The binder covers an exposed strand and the neighbouring helices of its target, a recombinase family protein from Gemmiger. The strand offers backbone hydrogen bonds and threonine side chains, while the helices present a largely hydrophobic surface.

Target sequence: MIVVECLYTSNEIEEETILREQQKRCLAAAASYGWAVRREVFEPLQLSARGMDDRTGIQTILDDVCNRRFDLLMIASMDRLSYDKEEVKAFLAEMGLNGISIFNVGSNTVTLASGWDLMAFIRQMISPENGGDAQ

Starting nanobody (VHH): QVQLVEYGGGSVQAGGYLRLSCVASGSLLDFSLVGWYRQAPGKERELVASITSGGSTDYADSVKGRFTISRDNAKNTVYLQMNSLKPEDTAVYYCAALREGEFPILYWGQGTQVTVSS

A model of the two together, with the target as the first chain:
């Protein structure tokens, strides 16, 4: 069973629709693959506009990464992490070193962490008809 | 955004043949590895065949001698020629591709149904 955490961020003051649309897309994708959602993190503009060290939502996810509480981070697109390219690179490196891959729902792709076996991932984690359960 | 689309699925009798196509919307040269995978109902997805950008191929033991993977970079397409089909080959066939880089990215398609009847 793949365990996921989801991050939803707003880039607009009128943020409820933006956050709920990301949530809808991420939860639908997780359901279609049979992934268990452990945590959903909502960052309104007031929080998402800060540097990552001050984003308490991102910091909660990083704590879960350090304690190995989930397998895959779900985001609607890469700019949901940050518009600062160096922050994104640093975040991706941190996730990769801790074995956490990132599923980009908007592009339907996975950025693979260090140590993930491509064949094992394809075999166990991407199975729309199987719902994620081995039978 | 890059997409992979599978074509060529269908129904055929045992002993028959099919050719699957995996068409990339971007350049196939951007991928270090492209593979065909299949999943029968209630079973785990398994590797069928893969091909590297350099042309090296790999096959599951169950399909060796019957299936051939190939690539046409000019058409951005990877093919799976399936000969001597058996009912056990009945599955949804998926194309997946790996783009190398600073952060490797995996892409996959929606699949195409292959049904082999006795």
């Amino acid at each position: 069973m793949i365990v996921v955490e989801c991050l939803y961020t707003s880039n607009e003051i009128e943020e409820e629709t933006i956050l709920r649309e990301q949530q809808k897309r991420c939860l639908a994708a997780a359901a279609s693959y049979g992934w268990a959602v452990r945590r959903e993190v909502f960052e309104p503009l007031q929080l998402s506009a800060r540097g990552m060290d001050d984003r308490t939502g991102i910091q909660t996810i990083l704590d879960d990464v350090c304690n190995r509480r989930f397998d895959l981070l779900m985001i609607a697109s890469m700019d949901r992490l940050s518009y600062d390219k160096e922050e994104v690179k640093a975040f991706l490196a941190e996730m990769g070193l801790n074995g956490i891959s990132i599923f980009n729902v908007g592009s339907n792709t996975v950025t693979l962490a260090s140590g993930w076996d491509l064949m094992a991932f394809i075999r166990q984690m991407i199975s729309p008809e199987n719902g994620g359960d081995a039978q | 955004q890059v997409q992979l689309v599978e074509y060529g699925g269908g129904s055929v009798q045992a002993g028959g043949y099919l050719r699957l196509s995996c068409v990339a919307s971007g350049s196939l040269l951007d991928f270090s590895l492209v593979g065909w995978y299949r999943q029968a109902p209630g079973k785990e997805r398994e590797l069928v065949a893969s091909i590297t950008s350099g042309g090296s191929t790999d096959y599951a033991d169950s399909v060796k001698g019957r299936f051939t993977i190939s690539r046409d970079n000019a058409k951005n397409t990877v093919y799976l020629q399936m000969n001597s089909l058996k009912p056990e080959d009945t599955a949804v066939y998926y194309c997946a591709a790996l783009r190398e880089g600073e952060f490797p990215i995996l892409y996959w398609g929606q699949g195409t149904q292959v049904t082999v009847s006795s």

All structures and binding effects here are computed, and none is measured. Residues are numbered sequentially along each chain, not by an antibody scheme.

At the start, the binder's CDR3 loop runs along the strand, with Pro104 and Leu106 making backbone hydrogen bonds to target Leu112 and Val110. From the binder's framework, Tyr37, Arg45 and Leu47 cover the target helix around Met119 and Ile122, and Trp108 hydrogen-bonds to target Tyr33. Each mutant is made from the running best, initially this starting design, and compared with it. Swaps always refer to the binder.

## Mutant 1

The model says p.Ile105Asn/p.Leu106Trp weakens the interface with the target. In the starting CDR3, Ile105 rests on target Thr109, and Leu106 sits among target Leu112, Leu118 and Phe121. The mutant has no reliable pose, so its contacts are unknown. Tryptophan may be too bulky for the leucine's site, though the asparagine could also contribute. The starting design stays.

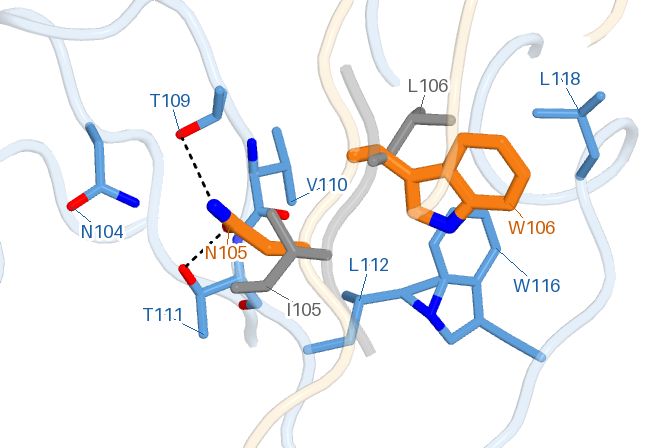
Swaps p.Ile105Asn/p.Leu106Trp near target Thr109, Val110 and Leu118, with old side chains gray, new ones orange and target residues blue. Only one of the repeated predictions is pictured each time, with dashes for its possible hydrogen bonds; some don't hold up in repeat predictions, and the text doesn't count them.

## Mutant 2

The pair p.Phe103Leu/p.Leu106Gln is worth a look, because it greatly impairs predicted binding. Binder Phe103 normally lies against target Lys89 and Leu92. Leucine offers less surface there, and glutamine at 106 would bring a polar amide into a hydrophobic site. Both explanations are inferences, since the model cannot place the mutant confidently. Neither swap is kept.

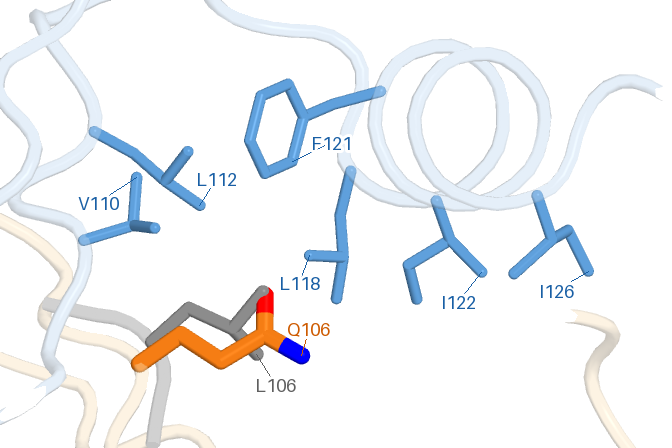
The p.Leu106Gln swap among target Leu112, Leu118 and Phe121.

## Mutant 3

The p.Leu98Asn/p.Leu106Phe/p.Tyr107His variant is a drop, predicted to bind far worse. In the running best, binder Leu98 and Leu106 both touch target Leu118, and binder Tyr107 leans on target Thr109. No dependable pose emerges afterwards. Changing both leucines plausibly disrupts the hydrophobic packing they share.

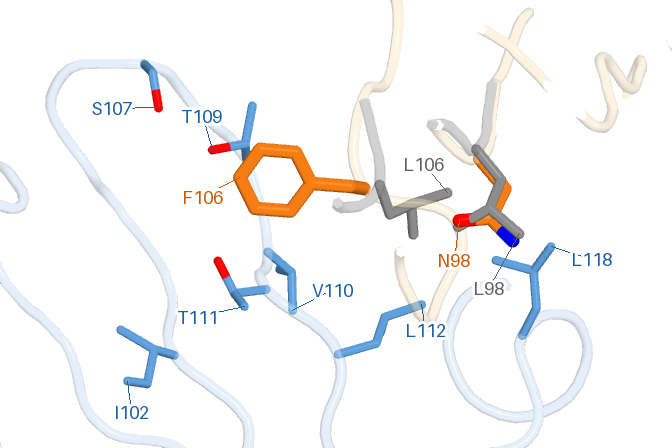
Swaps p.Leu98Asn/p.Leu106Phe laid onto the earlier design's pose, near target Val110, Leu112 and Leu118.

## Mutant 4

The model says p.Phe103Gln/p.Ile105Glu/p.Tyr107Thr strengthens the interface. Binder Gln103 gives up the contact with target Lys89, but touches target Leu92 and Thr111 and hydrogen-bonds to the Leu92 backbone. Binder Glu105 rests on target Thr109 as isoleucine did, and binder Thr107 replaces ring packing with a hydrogen bond to that same threonine. Binder Leu47 loses contact with target Met119.

Polar side chains seem to suit the strand's threonine face, although no single swap can take the credit. All three enter the running best.

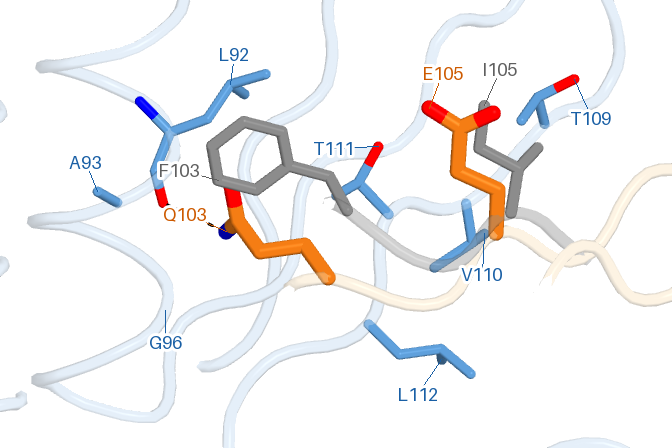
Swaps p.Phe103Gln/p.Ile105Glu beside target Leu92, Thr109 and Thr111.

## Mutant 5

The pair p.Leu98Lys/p.Glu105Tyr merits a look, because it sharply impairs modelled binding. Beforehand, binder Leu98 meets target Leu118 and binder Glu105 meets target Thr109; afterwards, the placement is uncertain. A charge beside a hydrophobic leucine could be costly to shield from water, and tyrosine may fit the strand poorly. The running best is unchanged.

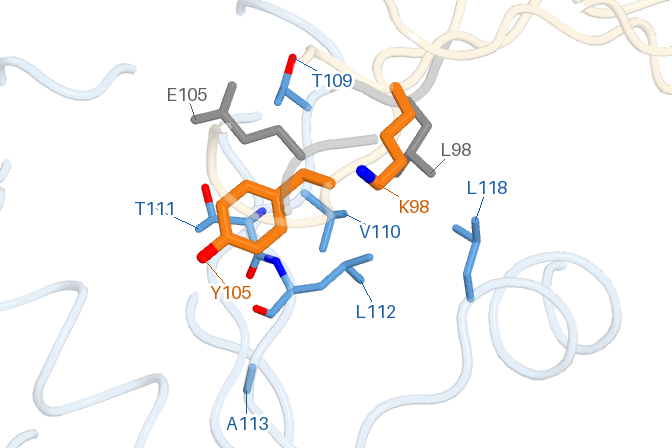
Swaps p.Leu98Lys/p.Glu105Tyr overlaid on the earlier design's pose, with target Thr109 and Leu118.

## Mutant 6

The p.Gln103Phe/p.Glu105Ile variant is a drop, expected to bind worse. Both positions return to their starting residues. Binder Phe103 still touches target Leu92 and Thr111 but lacks glutamine's hydrogen bond, while binder Ile105 stays on target Thr109.

Nearby, binder Thr107 shifts its hydrogen bond from target Thr109 to the backbone of target Asn108, and binder Trp108 loses its backbone pairing with that asparagine. Binder Tyr37 and Leu47 gain contact with target Met119, which apparently does not make up for the disturbed bonding.

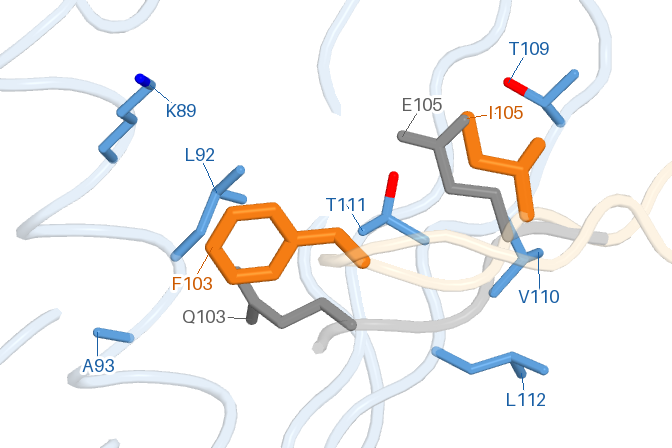
Swaps p.Gln103Phe/p.Glu105Ile near target Leu92, Thr109 and Thr111.

## Mutant 7

The model says p.Leu98Met/p.Leu106Met/p.Thr107Gly greatly weakens the interface. In the running best, binder Leu98 touches target Leu118, and binder Leu106 fits against target Leu118, Phe121 and Ile122. Methionine is hydrophobic too, but more flexible. Glycine removes the hydroxyl that can bond to target Thr109 and may loosen the backbone. Without a trustworthy new pose, these remain possible causes only. The swaps are discarded.

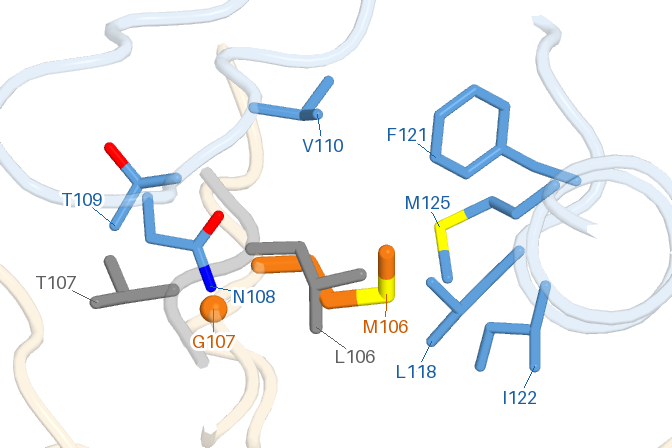
Swaps p.Leu106Met/p.Thr107Gly with target Thr109, Leu118 and Phe121.

## Mutant 8

The set p.Leu33Ile/p.Gln103Phe/p.Thr107Tyr deserves a look, because it severely impairs predicted binding. Binder Leu33, in CDR1, has no steady contact with the target. The other swaps replace the residues that hydrogen-bond to the target's Leu92 backbone and Thr109. Losing those bonds could explain the decline, but the new pose is too uncertain to check. Mutant 4 remains the running best.

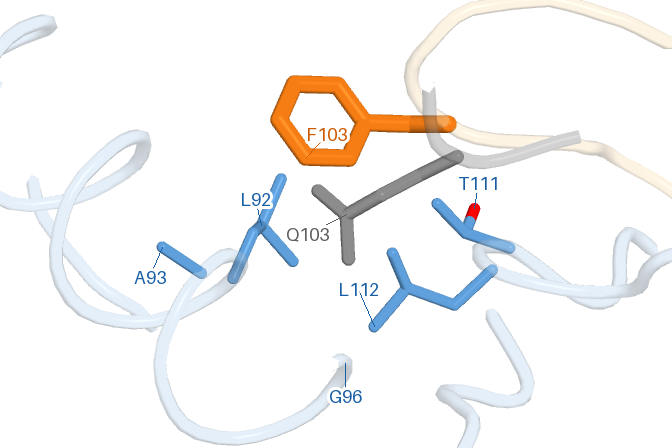
The p.Gln103Phe swap beside target Leu92, Ala93 and Thr111.

## Mutant 9

The p.Pro104Met/p.Glu105Asn/p.Leu106Phe variant is a drop, computed to bind far worse. This stretch of CDR3 pairs with the backbone of target Leu112 and Val110 and touches target Thr109. The mutant yields no credible pose. Phenylalanine may crowd the site that leucine fills, though three adjacent swaps could also reshape the loop.

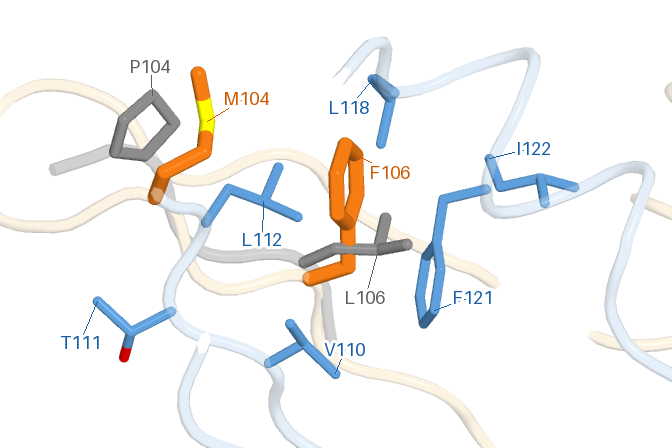
Swaps p.Pro104Met/p.Leu106Phe laid onto the earlier design's pose, near target Val110, Leu112 and Phe121.

## Mutant 10

The model says p.Pro104Phe/p.Leu106Trp weakens the interface by a wide margin. Large aromatics replace the binder residues that pair with target Leu112 and Val110, and the new contacts cannot be resolved. Backbone hydrogen bonds need the chains to lie close together, which these rings may prevent. The running best stands.

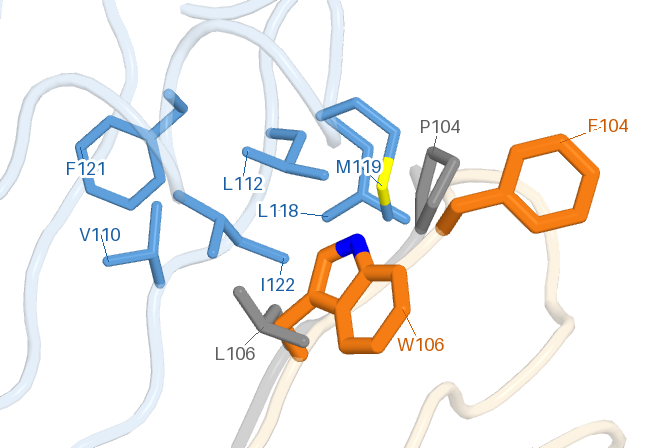
Swaps p.Pro104Phe/p.Leu106Trp overlaid on the earlier design's pose, with target Leu112, Leu118 and Ile122.

## Mutant 11

The pair p.Gln103Phe/p.Pro104Val is worth a look, because it improves predicted binding. Binder Phe103 forfeits the hydrogen bond to target Leu92 but spreads across target Lys89, Leu92, Ala93 and Thr111. Binder Val104 keeps the backbone bond to target Leu112. Elsewhere, binder Glu102 gains a salt bridge with target Lys89, and binder Gln1 a hydrogen bond to target Ser107.

The same phenylalanine appears in losing mutants 6 and 8, so context seems to matter. Valine favors an extended backbone and may help seat the ring, though its effect is not isolated. Both swaps carry forward.

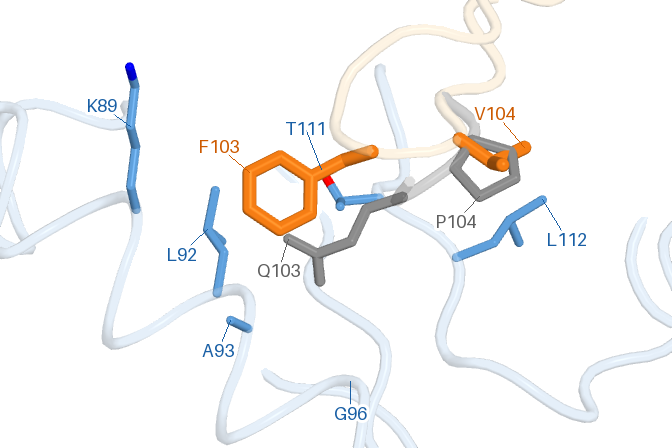
Swaps p.Gln103Phe/p.Pro104Val near target Lys89, Leu92, Ala93 and Leu112.

## Mutant 12

The p.Ala96Ile/p.Glu105Gln variant is a keeper, predicted to bind better. At the base of CDR3, Ala96 has no steady target contact, whereas the longer Ile96 reaches target Ile122. Binder Glu105 by now touches target Thr109 and Thr111; Gln105 keeps both contacts and adds a hydrogen bond to the latter. The gain may come from extra hydrophobic packing, from an amide that can donate as well as accept a hydrogen bond, or from both. This becomes the running best.

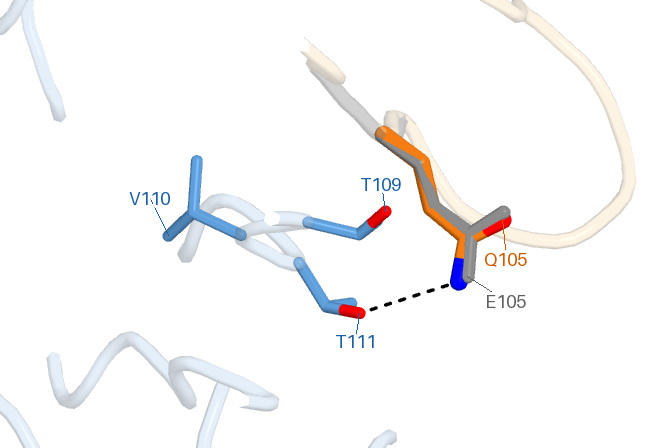
The p.Glu105Gln swap beside target Thr109, Val110 and Thr111.

## Mutant 13

The model says p.Val34Thr/p.Gln105Ile/p.Leu106Ala severely weakens the interface. Binder Ala106 keeps the backbone bond to target Val110 but loses leucine's packing against target Val110, Leu118, Phe121 and Ile122, probably leaving a cavity. Binder Ile105 touches only target Thr109, and CDR1 position 34 has no steady target contact before or after.

Binder Thr107 moves its hydrogen bond from target Thr109 to the backbone of target Asn108, from which binder Trp108 detaches. Binder Tyr37 picks up target Ile126. None of the swaps is kept.

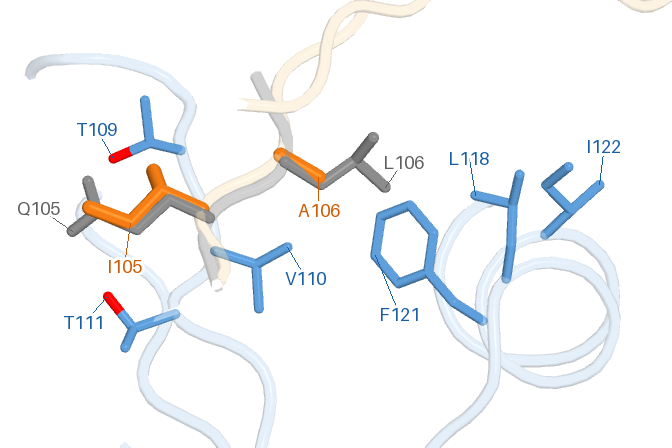
Swaps p.Gln105Ile/p.Leu106Ala with target Thr111, Leu118 and Phe121.

## Mutant 14

The set p.Val104Gln/p.Gln105Tyr/p.Leu106Tyr merits a look, because it greatly impairs computed binding. The backbone bonds to target Leu112 and Val110 survive. However, binder Tyr105 only rests on target Thr111, without a hydrogen bond, and binder Tyr106 trades target Phe121 and Ile122 for Leu112.

Binder Leu98 loses target Leu118 as binder Ile96 gains it, and binder Thr107 adds contacts with target Asn108 and Thr109. This suggests that the larger side chains rearrange the packing into a poorer fit. The running best holds.

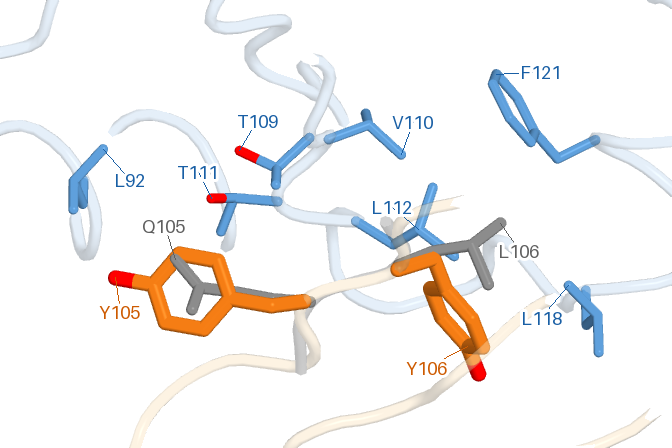
Swaps p.Gln105Tyr/p.Leu106Tyr near target Thr111, Leu112 and Leu118.

## Mutant 15

The p.Gln105Ile/p.Leu106Ala variant is a drop, modelled to bind worse. As in mutant 13, binder Ile105 loses target Thr111, binder Ala106 retains only its backbone bond, and binder Thr107 and Trp108 shift their contacts in the same way.

The decline is smaller here, and the only difference is that binder Val34 remains. Threonine at 34 therefore seems to carry its own cost. Direct contacts do not explain it; valine may support the nanobody's fold.

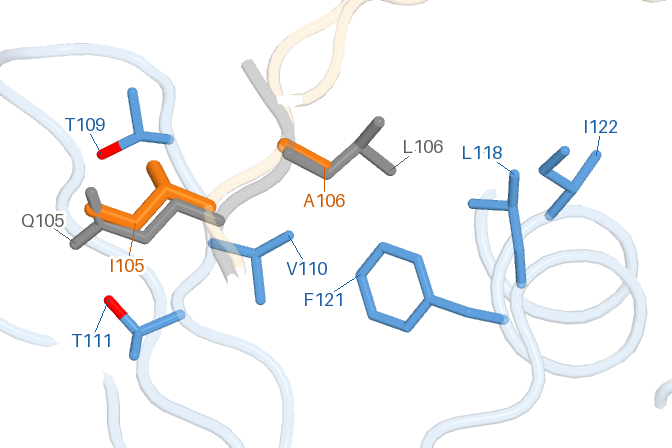
Swaps p.Gln105Ile/p.Leu106Ala beside target Thr109, Val110 and Ile122.

## Mutant 16

The model says p.Val34Thr/p.Thr107Tyr sharply weakens the interface. Binder Tyr107 lies against target Thr109 without threonine's hydrogen bond. Binder Trp108 now touches target Thr109 too, while binder Ile96 loses target Ile122. A small hydroxyl-bearing residue probably suits 107 better, but binder Thr34, again without steady target contact, may share the blame. Both swaps are left behind.

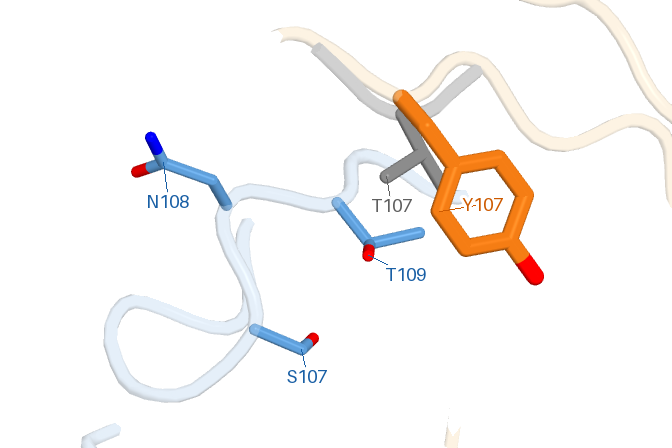
The p.Thr107Tyr swap near target Ser107, Asn108 and Thr109.

## Mutant 17

The pair p.Phe103Tyr/p.Leu106Ile deserves a look, because it heavily impairs predicted binding. Binder Tyr103 keeps target Leu92 and Thr111 but loses Lys89 and Ala93. Binder Ile106 holds its backbone bond and still touches target Leu118 and Phe121, but exchanges packing on target Val110 and Ile122 for Leu112. An added hydroxyl and a moved branch are small changes, so at least one site appears very sensitive to shape. The running best stays.

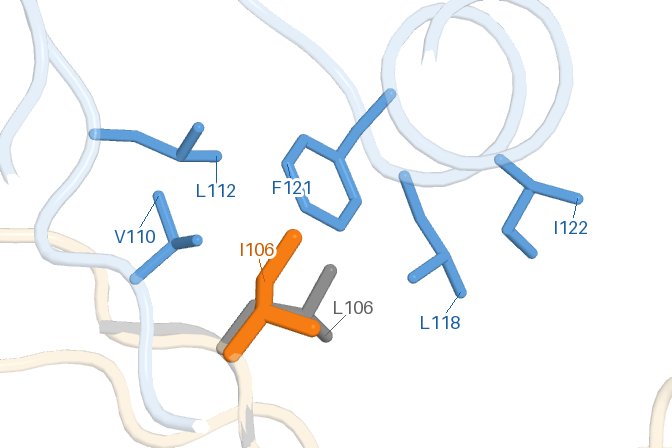
The p.Leu106Ile swap among target Val110, Leu118, Phe121 and Ile122.

## Mutant 18

The p.Ile96Leu/p.Gln105Asn/p.Leu106Asn variant is a drop, expected to bind far worse. Its pose is unreliable, leaving only the old contacts as a guide. Binder Leu96 may meet target Ile122 differently, the shorter Asn105 may fall short of target Thr111, and Asn106 would put a polar group against target Leu118 and Phe121.

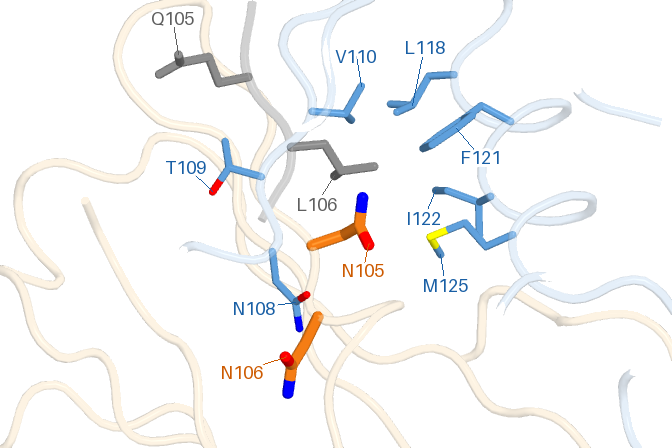
Swaps p.Gln105Asn/p.Leu106Asn laid onto the earlier design's pose, with target Thr109, Val110 and Phe121.

## What the target wants

Mutant 12 is the overall best, with a confidently modelled interface and far better predicted binding than the start. Its net swaps are p.Ala96Ile/p.Pro104Val/p.Ile105Gln/p.Tyr107Thr.

Final sequence: QVQLVEYGGGSVQAGGYLRLSCVASGSLLDFSLVGWYRQAPGKERELVASITSGGSTDYADSVKGRFTISRDNAKNTVYLQMNSLKPEDTAVYYCIALREGEFVQLTWGQGTQVTVSS

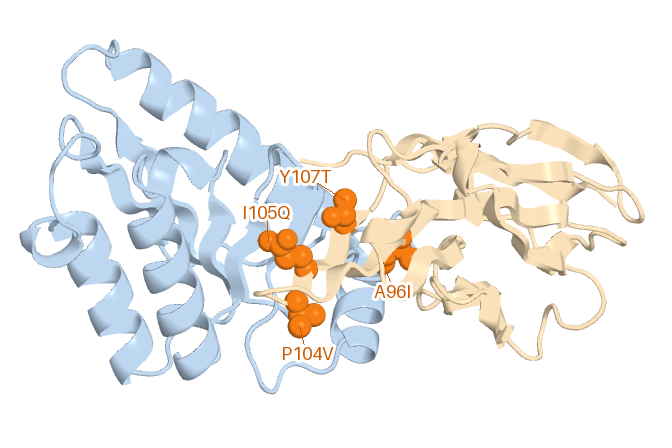
The whole final complex, with the target pale blue, the binder pale orange and side chains that differ from the start as orange spheres.

The predictions favor a binder whose backbone pairs with the target strand, through Val104, Leu106 and Trp108 opposite target Leu112, Val110 and Asn108. On one face of this pairing, they favor closely fitted hydrophobic side chains. Binder Leu106 sits among target Val110, Leu118, Phe121 and Ile122, flanked by binder Ile96 and Leu98. Binder Trp108, never varied, covers target Tyr33, Phe103, Phe121 and Met125.

On the other face, they favor modestly sized polar residues, with binder Gln105 and Thr107 hydrogen-bonding to target Thr111 and Thr109. Toward target Lys89, Leu92 and Ala93, the preferred arrangement is binder Phe103 alongside Val104, with Glu102 supplying a salt bridge.

The predictions disfavor every mutant that replaces binder Leu106 or Leu98, although those swaps always come with others. They also argue, with the same caveat, against tyrosine at binder positions 103, 105 or 107, and against threonine in place of binder Val34, even though that residue makes no steady contact with the target.